# Mutating an antibody Fv against 5'-methylthioadenosine phosphorylase

The target was 5'-methylthioadenosine phosphorylase from Alphaproteobacteria, and the sequence used may be a single domain of it.

Target sequence: MKRLIFALAATLTTGTAAADGFVMGAGRWTCEQVLTIAAQAEGSEFEQLAGWLMGFWSHATFQRETRFIDIVEDVGGRGIFDATMGECQRAPGDTQLYIVSRSMIENTK

The site combined a helical surface with an adjoining loop and the N-terminus. The binder was an antibody Fv.

Starting design: VH: QVKLQQSGAEFVKAGASVKLSCKTSGYTSTPYFMHWVKQSPGQGLEWIGEIITSSGTTNYNQKFKGKATLTVDKSSSTAYMHLNSLTSEDSAVYYCTSLFAHSPSWGQGTTVTVSS VL: DIELTQSPLSLPVSLGDQASISCTSSQSLLFGGDFSYLHWYLQKPGQSPKLLIYTESRRASGVPDRFSGSGSGTDFTLKISRVEAADLGIYFCSQSFSDVYTFGGGTKLEIK

Backbone model:
Amino acid sequence: MKRLIFALAATLTTGTAAADGFVMGAGRWTCEQVLTIAAQAEGSEFEQLAGWLMGFWSHATFQRETRFIDIVEDVGGRGIFDATMGECQRAPGDTQLYIVSRSMIENTK
Amino acid sequence: QVKLQQSGAEFVKAGASVKLSCKTSGYTSTPYFMHWVKQSPGQGLEWIGEIITSSGTTNYNQKFKGKATLTVDKSSSTAYMHLNSLTSEDSAVYYCTSLFAHSPSWGQGTTVTVSS
Amino acid sequence: DIELTQSPLSLPVSLGDQASISCTSSQSLLFGGDFSYLHWYLQKPGQSPKLLIYTESRRASGVPDRFSGSGSGTDFTLKISRVEAADLGIYFCSQSFSDVYTFGGGTKLEIK
């Protein structure tokens, strides 16, 4: 399975950091926690993780251009989940999930 | 802490196949990703590929496509690597590893010796 | 694939010396200005590799502070401030920037 190519190729570009956000739920979990929960593949924390990711990316599609929407539709929820776990395994274990997810969205073009 | 127990040494003839195993032991669940690494004589390391242990989805180093096949048996928490059509170039130590950036576990290694 | 070139291939030292090992990447390993995805492992004789440093400069659990990592996105250095007998073995750098992981060729730290 191929990873989101643009996430790697576009890591040299940063998104704007002008506005602050507020993150709730699984987005505040660390990549170490996220990978542990994902490996269990069941339970309320797993469901919260999957739901948070799908919700976060769903919201991004309302903010972005048609090409982005088409990519998200093609990859699907499972593809986004697996790609996010791949990014988390490479990130430092204390990196929060929302940081990884925001970076993936910003680099998906 | 995840502990990875690998199968014993393999002494095989060129052209044969082997199936190596890597079992997660202890109280922790199998890692989300399991990776395999080859260490050749002279101690070079090459990443072979990874498998998602819950789904069996794989990603291979192009060099090892057609040579290695990764599988997992979820019920026994055991990952497998099948190496086909062995040649002397396949003689190496093979590791399974969780290969996390922050806290990887490595198996003890399985030596494969291929004779002509 | 991202190529990692280590030098020296062999580094003879006396106990108590400082040692310095280099790893150069064929492309930048810097993720978003935050982390360089370059790691250091030590493999002692008869053992599997053990992580020392991850993401350029973070020490793995239990690794003494005489080990330090630094770098510049493509050029990375591992330093050992006072070499002990337990530090002898082969040091590998590795990268996780891409989904095809690669390793340096190794540096053998050995007694003169």

All structures and outcomes described here came from model predictions, and none was measured in an experiment. Numbering is sequential along each chain; binder residues are marked heavy or light, and unmarked residues belong to the target.

In the starting model, heavy Tyr32 and heavy Phe33 covered the helical surface around Met85. Nearby, Gln89 was hydrogen-bonded to heavy His35, heavy Glu50, light Tyr101 and the backbone of heavy Ala101. The light chain gathered around Arg90 and Pro92.

## 1. Heavy 33 and 50, light 58

The first candidate combined heavy Phe33 to Gln, heavy Glu50 to Val and light Arg58 to Ala, and it scored far below the starting design. Heavy Phe33 had rested on Met85, Gly86 and Gln89, heavy Glu50 had hydrogen-bonded to Gln89, and light Arg58 had contacted Pro92 and formed a salt bridge with Asp94. No reliable pose emerged, and any of these losses could have contributed.

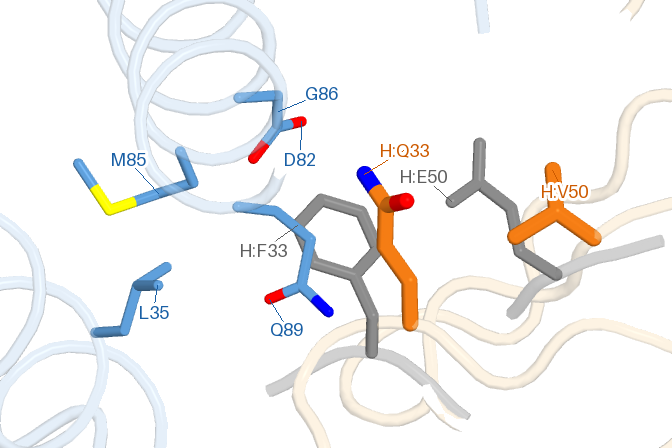
Heavy Phe33 to Gln and heavy Glu50 to Val near Met85 and Gln89, with old side chains gray, new ones orange and target residues blue. Dashes in these pictures mark polar contacts in a single prediction; the description keeps to bonds found in a majority of the models.

## 2. Heavy 33

Heavy Phe33 to Ile, made alone, sharply decreased predicted affinity. The Fv could no longer be placed with confidence. Isoleucine kept this CDR-H1 position hydrophobic, so shape probably mattered: a flat ring can lie against a helix where Gly86 leaves room, whereas a beta-branched side chain may fit poorly.

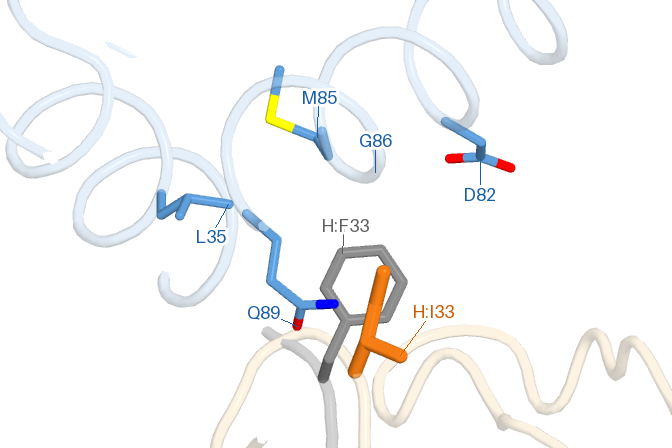
Heavy Phe33 to Ile beside Met85, Gly86 and Gln89.

## 3. Heavy 32, 55 and 59, light 37

With heavy Tyr32 to Phe, heavy Ser55 to Asp, heavy Asn59 to Gly and light Tyr37 to Phe, this candidate was expected to be a much weaker binder than the start. Heavy Tyr32 had hydrogen-bonded to Asp82, and light Tyr37 had leaned on Arg90 and Ala91; both lost their hydroxyls. The CDR-H2 residues had made little or no contact, though glycine might have loosened that loop. Without a dependable pose, the cause stayed open.

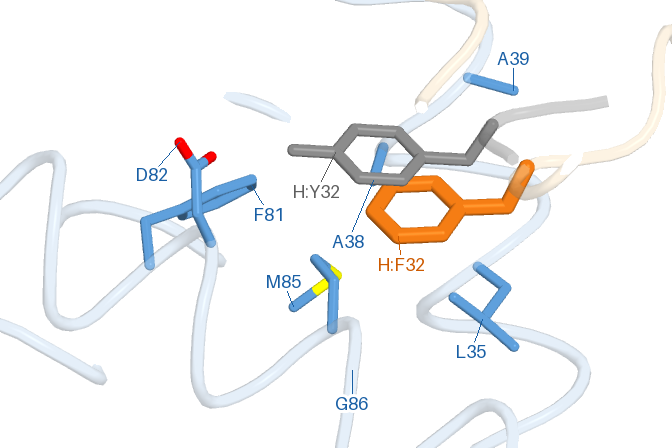
Heavy Tyr32 to Phe, laid onto the earlier design's pose, near Phe81, Asp82 and Met85.

## 4. Heavy 52, light 31, 35 and 37

Heavy Ile52 to Thr, light Phe31 to Ile, light Phe35 to Pro and light Tyr37 to Phe were together computed to be highly unfavorable. The original side chains had met Asp82, Ser103, Pro92 and Arg90, respectively. Removing aromatic rings from CDR-L1 while introducing a proline may have spoiled its fit, but the modelled complex was too uncertain to show this.

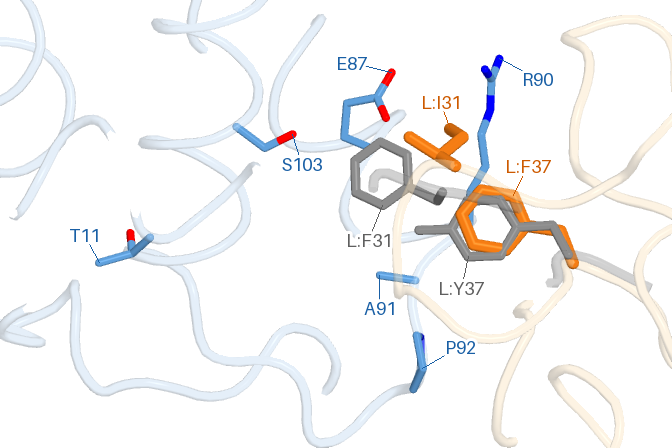
Light Tyr37 to Phe and light Phe31 to Ile, with Arg90, Pro92 and Ser103.

## 5. Heavy 31 and 55, light 99

Heavy Pro31 to Tyr, heavy Ser55 to Glu and light Asp99 to Tyr produced a large decrease in predicted affinity. The heavy residues had only grazed Ala39 and Arg78, while light Asp99 in CDR-L3 had sat against Arg3. Every replacement was larger, so crowding at the rim was plausible, although there was no trustworthy pose to check.

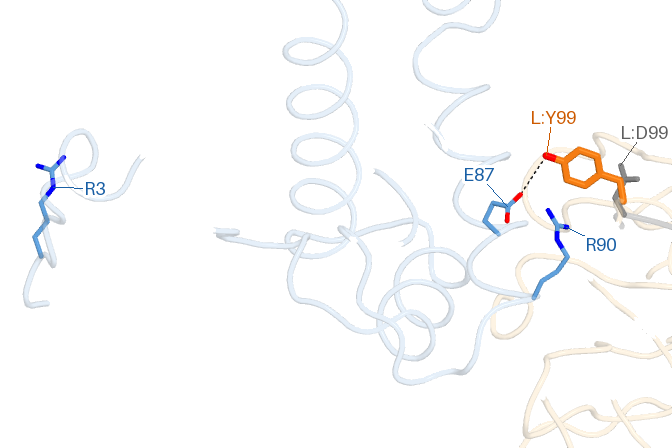
Light Asp99 to Tyr near Arg3, Glu87 and Arg90.

## 6. Light 58

The single mutation light Arg58 to Trp scored below the starting design, still the best design so far. In CDR-L2, the arginine had touched Pro92 and paired with the carboxylate of Asp94, whereas the neutral tryptophan found no lasting partner. The pose also moved, separating heavy Phe100 from Leu35 and costing heavy Ala101 its backbone bond to Gln89 and its packing against Arg90. The penalty may therefore have been both local and indirect.

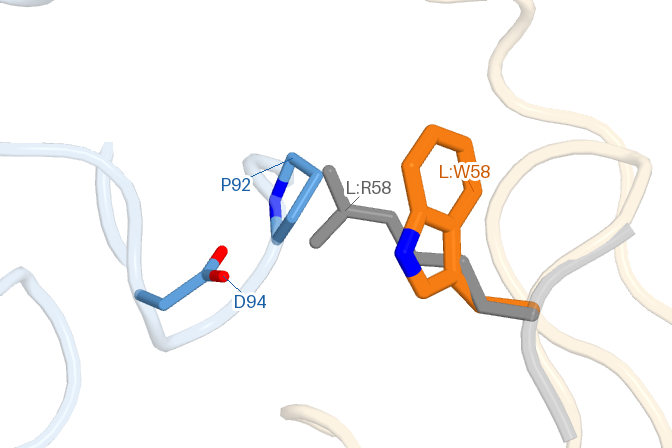
Light Arg58 to Trp with Pro92 and Asp94.

## 7. Heavy 54, 100 and 102, light 33

Heavy Ser54 to Tyr, heavy Phe100 to Asn, heavy His102 to Asp and light Gly33 to Asn together increased predicted affinity, and all were carried forward in the best design so far. The larger heavy Tyr54 settled against Ala41, which serine had scarcely reached. In CDR-H3, heavy Asp102 replaced packing on Gly93 with a hydrogen bond to its backbone, a natural partner for a carboxylate. Heavy Asn100 gave up the ring's packing against Leu35 and Gln89, and light Asn33 made no consistent contact.

As the pose shifted, light Asp34 hydrogen-bonded to Ser103, light Phe35 reached Thr95, and light Asp99 formed a salt bridge with Arg90. The gain could not be assigned to any one mutation.

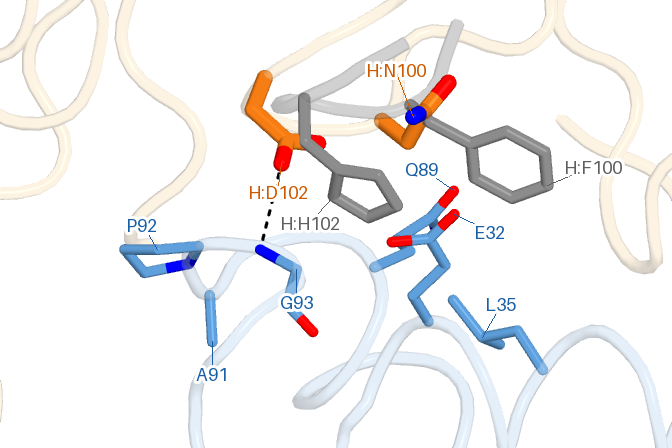
Heavy His102 to Asp and heavy Phe100 to Asn, with Leu35, Gln89 and Gly93.

## 8. Heavy 32 and 54, light 35 and 96

Heavy Tyr32 to Pro, heavy Tyr54 to Ser, light Phe35 to Tyr and light Ser96 to Thr left predicted affinity about unchanged and were not kept. The proline touched Leu35 in place of the tyrosine's broad helical patch. Packing on Ala41 disappeared, as did the hydrogen bonds from light Ser96 to Arg90 and heavy Glu50 to Gln89. A new bond from light Tyr35 to Thr95, and light Tyr101 settling against Arg90, may have compensated.

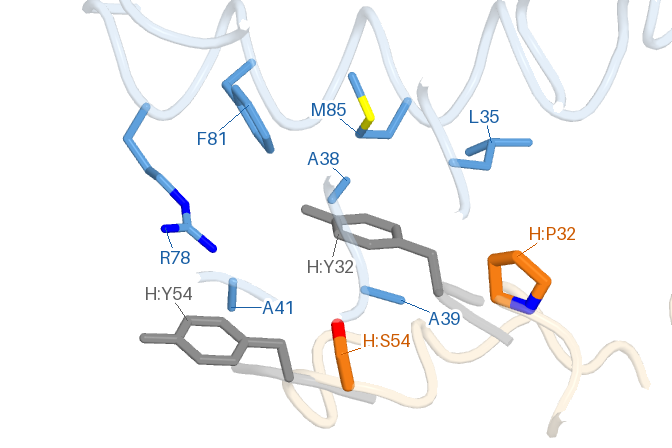
Heavy Tyr32 to Pro and heavy Tyr54 to Ser near Leu35, Ala39 and Ala41.

## 9. Heavy 54

Heavy Tyr54 to His scored about level with the best design so far, and the tyrosine stayed. Both rings lay against Ala41, suggesting that this small nonpolar contact with CDR-H2 did not depend on which ring supplied it.

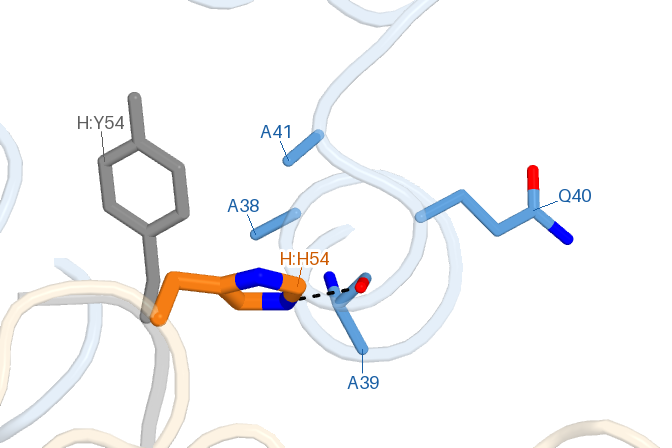
Heavy Tyr54 to His near Ala39 and Ala41, with the old binder laid onto the new pose.

## 10. Heavy 32 and 102, light 96 and 101

Heavy Tyr32 to Arg, heavy Asp102 to Arg, light Ser96 to Arg and light Tyr101 to Glu gave a candidate expected to bind far more weakly. The replaced residues had hydrogen-bonded to Asp82, Gly93, Arg90 and Gln89, respectively, and no convincing pose remained. Burying new charges is costly, and an arginine beside Arg90 could have added repulsion, but these effects were not separated.

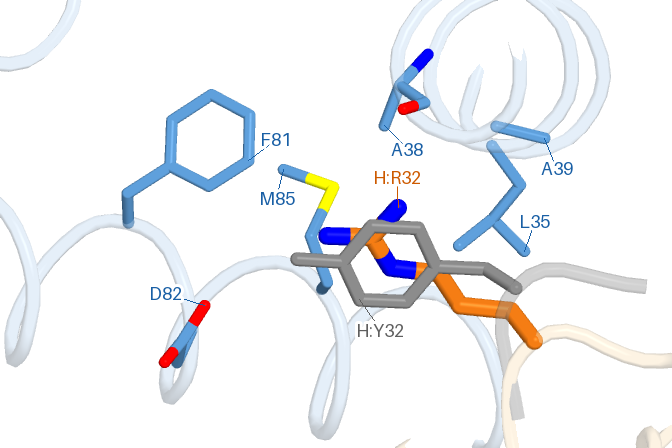
Heavy Tyr32 to Arg beside Phe81, Asp82 and Met85.

## 11. Heavy 32

Tried alone, heavy Tyr32 to Pro was computed to be roughly neutral and was not adopted. The tyrosine had covered Ala38, Ala39, Phe81 and Met85 and bonded to Asp82; proline met only Leu35. Heavy Ile52 also left Asp82, and light Asp99 lost its salt bridge. However, heavy Tyr54 moved from Ala41 onto Ala38 and Ala39, perhaps making up for the missing ring. An extensively contacting residue was thus replaceable in this background.

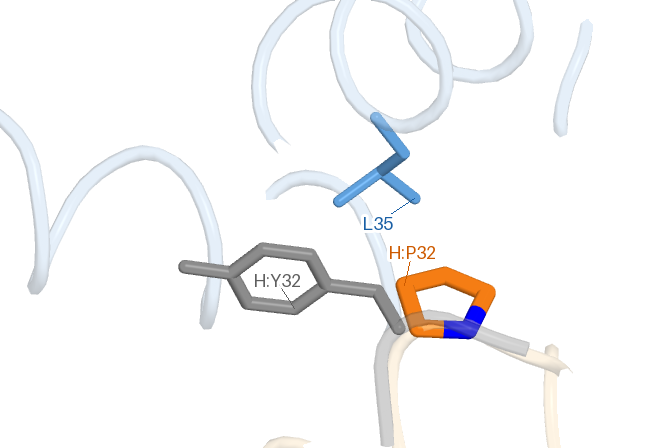
Heavy Tyr32 to Pro beside Leu35, with the old binder laid onto the new pose.

## 12. Heavy 32 and 101, light 37

Heavy Tyr32 to Trp, heavy Ala101 to Asp and light Tyr37 to Met scored far below the best design so far. Heavy Ala101 had fitted against Arg90 while bonding backbone to backbone with Gln89, leaving perhaps too little room for aspartate. Extra bulk over the helical patch, or losing the light Tyr37 ring against Arg90, could equally have mattered. The candidate's placement was uncertain.

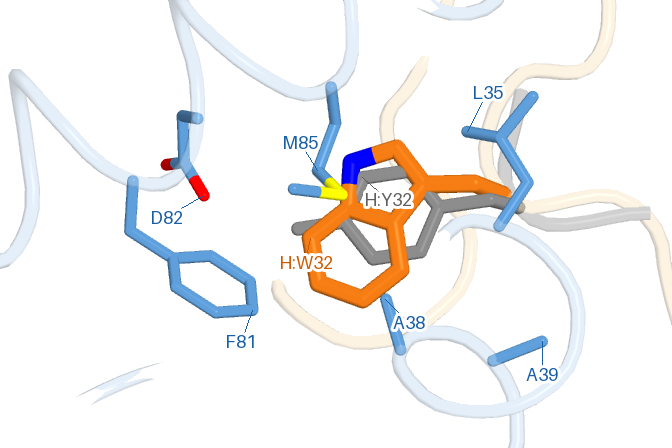
Heavy Tyr32 to Trp, laid onto the earlier design's pose, near Ala38, Phe81 and Met85.

## 13. Heavy 33

Heavy Phe33 to Trp decreased predicted affinity. Tryptophan still covered Gly86 and made hydrogen bonds to the Asp82 backbone and, through its own backbone, to Gln89, but it no longer lay on Met85. Heavy His35 and heavy Glu50 both lost their bonds to Gln89. The larger ring apparently rearranged this polar cluster at a cost that new contacts, including a heavy Ser98 backbone bond to Gln89, did not repay.

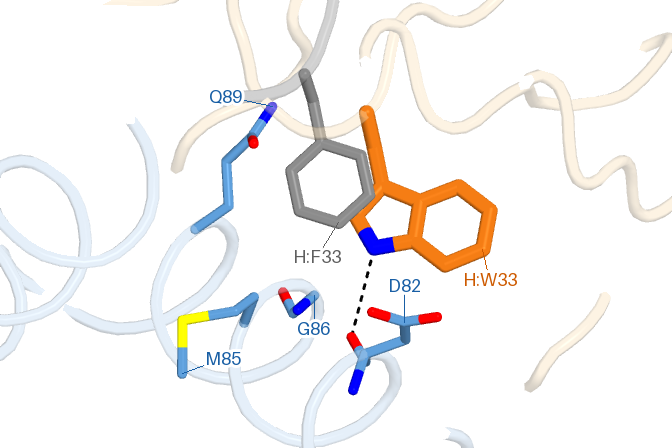
Heavy Phe33 to Trp with Asp82, Met85, Gly86 and Gln89.

## 14. Light 31

Light Phe31 to Tyr was computed to be favorable and became part of the best design so far. This CDR-L1 ring had contacted Glu87, Ser103 and Met104, and as tyrosine it rested against Asn107 instead. A hydroxyl may have suited this fairly polar surface, but no new hydrogen bond appeared, so the contacts did not fully explain the gain.

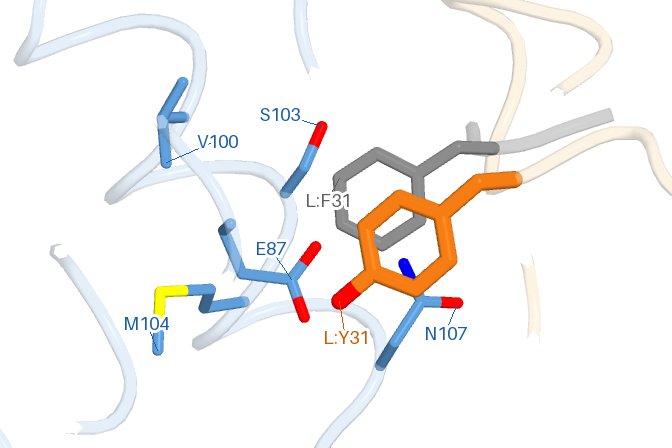
Light Phe31 to Tyr among Glu87, Ser103, Met104 and Asn107.

## 15. Light 32, 34 and 36

With light Gly32 to Ser, light Asp34 to Gly and light Ser36 to Thr, the candidate was expected to be a stronger binder, and all three were kept. Light Ser32 hydrogen-bonded to Ser103 and Asn107, where glycine had made no stable contact. Light Gly34 gave up a marginal touch on Ser103, and light Thr36 stayed off the target. The small hydroxyl side chain offered the most direct explanation, though its neighbours might have helped by reshaping CDR-L1.

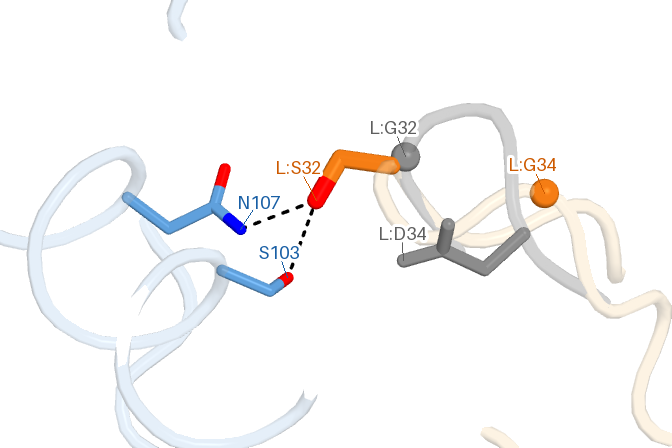
Light Gly32 to Ser and light Asp34 to Gly near Ser103 and Asn107, with the old binder laid onto the new pose.

## 16. Heavy 33, light 35, 98 and 101

Heavy Phe33 to His, light Phe35 to Pro, light Ser98 to Asn and light Tyr101 to Glu lowered predicted affinity steeply. Histidine retained Met85 and Gln89 but lost Met1, Leu35 and Gly86, all of which the phenylalanine had by then covered. Gln89 lost its bonds to light Tyr101 and heavy Glu50. Light Pro35 still met Pro92 and light Asn98 remained peripheral, while CDR-L1 hydrogen bonds shifted toward Glu106. Disruption around Gln89 seemed a likely contributor.

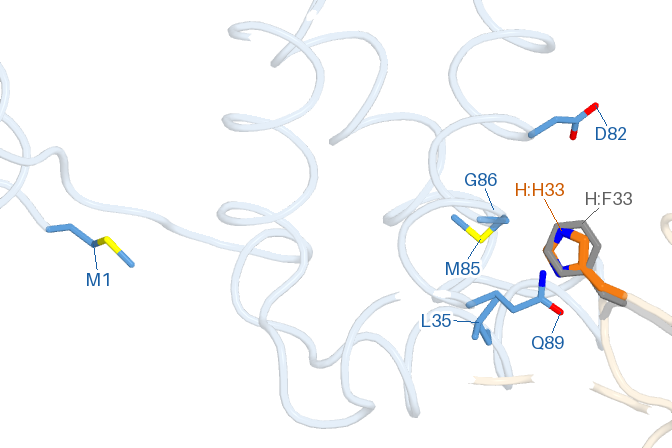
Heavy Phe33 to His with Met1, Leu35, Met85, Gly86 and Gln89.

## 17. Light 31, 97 and 101

Light Tyr31 to Phe, light Phe97 to Met and light Tyr101 to Met scored about the same as the best design so far and were not retained. The replaced residues' hydrogen bonds to Asn107, Arg3 and Gln89 were lost, along with that from light Ser32 to Ser103. The contacts did not explain this tolerance, but the light Tyr101 bond to Gln89 was evidently dispensable in this combination.

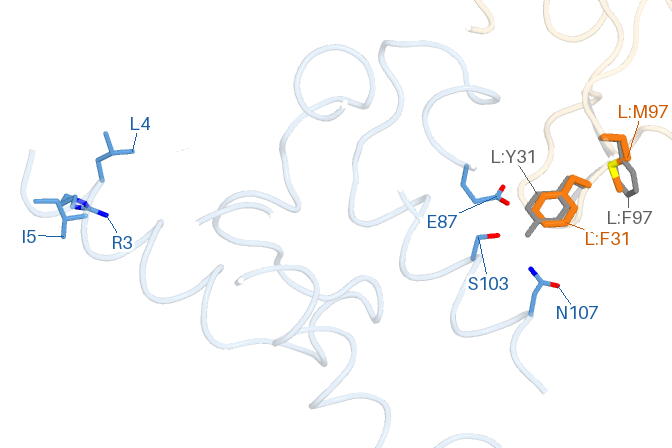
Light Tyr31 to Phe and light Phe97 to Met near Arg3, Ser103 and Asn107.

## 18. Heavy 100, light 31, 32 and 97

Heavy Asn100 to Lys, light Tyr31 to Phe, light Ser32 to Gly and light Phe97 to Leu made no clear difference to predicted affinity and were not carried forward. The light positions lost their hydrogen bonds to Ser103, Asn107 and Arg3, although light Phe31 still leaned on Asn107. Heavy Lys100 reached Leu35 as heavy Tyr32 and heavy Phe33 left it. Its long aliphatic stem might have offset some losses, but it was not tested alone.

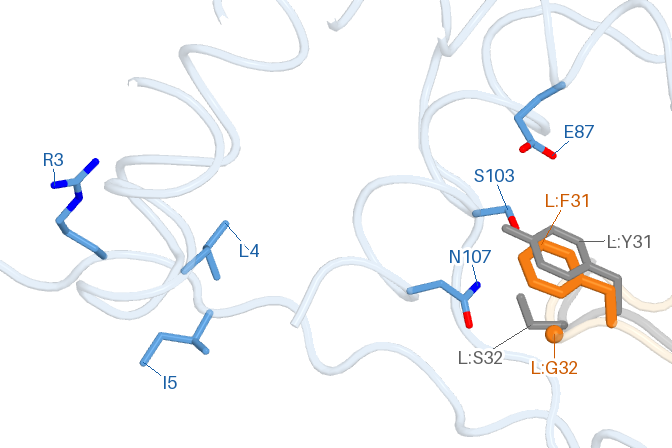
Light Tyr31 to Phe and light Ser32 to Gly near Arg3, Ser103 and Asn107.

## The final design

Candidate 15 was the best overall, scoring far above the start with a confidently predicted interface. Its heavy chain carried Ser54 to Tyr, Phe100 to Asn and His102 to Asp. Its light chain carried Phe31 to Tyr, Gly32 to Ser, Gly33 to Asn, Asp34 to Gly and Ser36 to Thr.

Final sequence: VH: QVKLQQSGAEFVKAGASVKLSCKTSGYTSTPYFMHWVKQSPGQGLEWIGEIITYSGTTNYNQKFKGKATLTVDKSSSTAYMHLNSLTSEDSAVYYCTSLNADSPSWGQGTTVTVSS VL: DIELTQSPLSLPVSLGDQASISCTSSQSLLYSNGFTYLHWYLQKPGQSPKLLIYTESRRASGVPDRFSGSGSGTDFTLKISRVEAADLGIYFCSQSFSDVYTFGGGTKLEIK

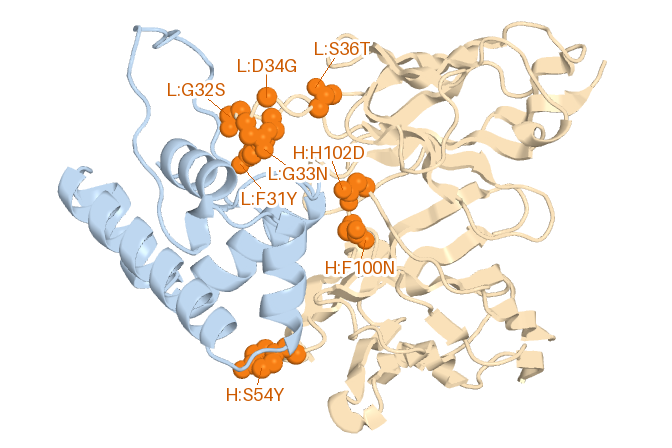
The whole final complex, with the target pale blue, the binder pale orange and side chains that differ from the start as orange spheres.

## What this target wants from a binder

At the centre, the predictions favored phenylalanine at heavy 33 over Met85 and Gly86, with heavy His35 and heavy Glu50 as polar partners for Gln89 and a small heavy Ala101 against its backbone. The best designs also kept light Tyr37 against Arg90, and light Phe35 and light Arg58 against Pro92.

Around that core, the predictions favored tyrosine at light 31 beside Asn107. They also favored combinations containing a ring at heavy 54 against Ala41, aspartate at heavy 102 for the Gly93 backbone, and serine at light 32 for Ser103 and Asn107, though none of those gains was isolated. Heavy 32 accepted proline as well as tyrosine.

The clearest things to avoid were isoleucine or tryptophan at heavy 33 and tryptophan at light 58, each computed to be unfavorable alone. With less certainty, since they appeared only in combinations, the predictions also argued against new charges close to Gln89 and Arg90, at heavy 101, light 96 or light 101.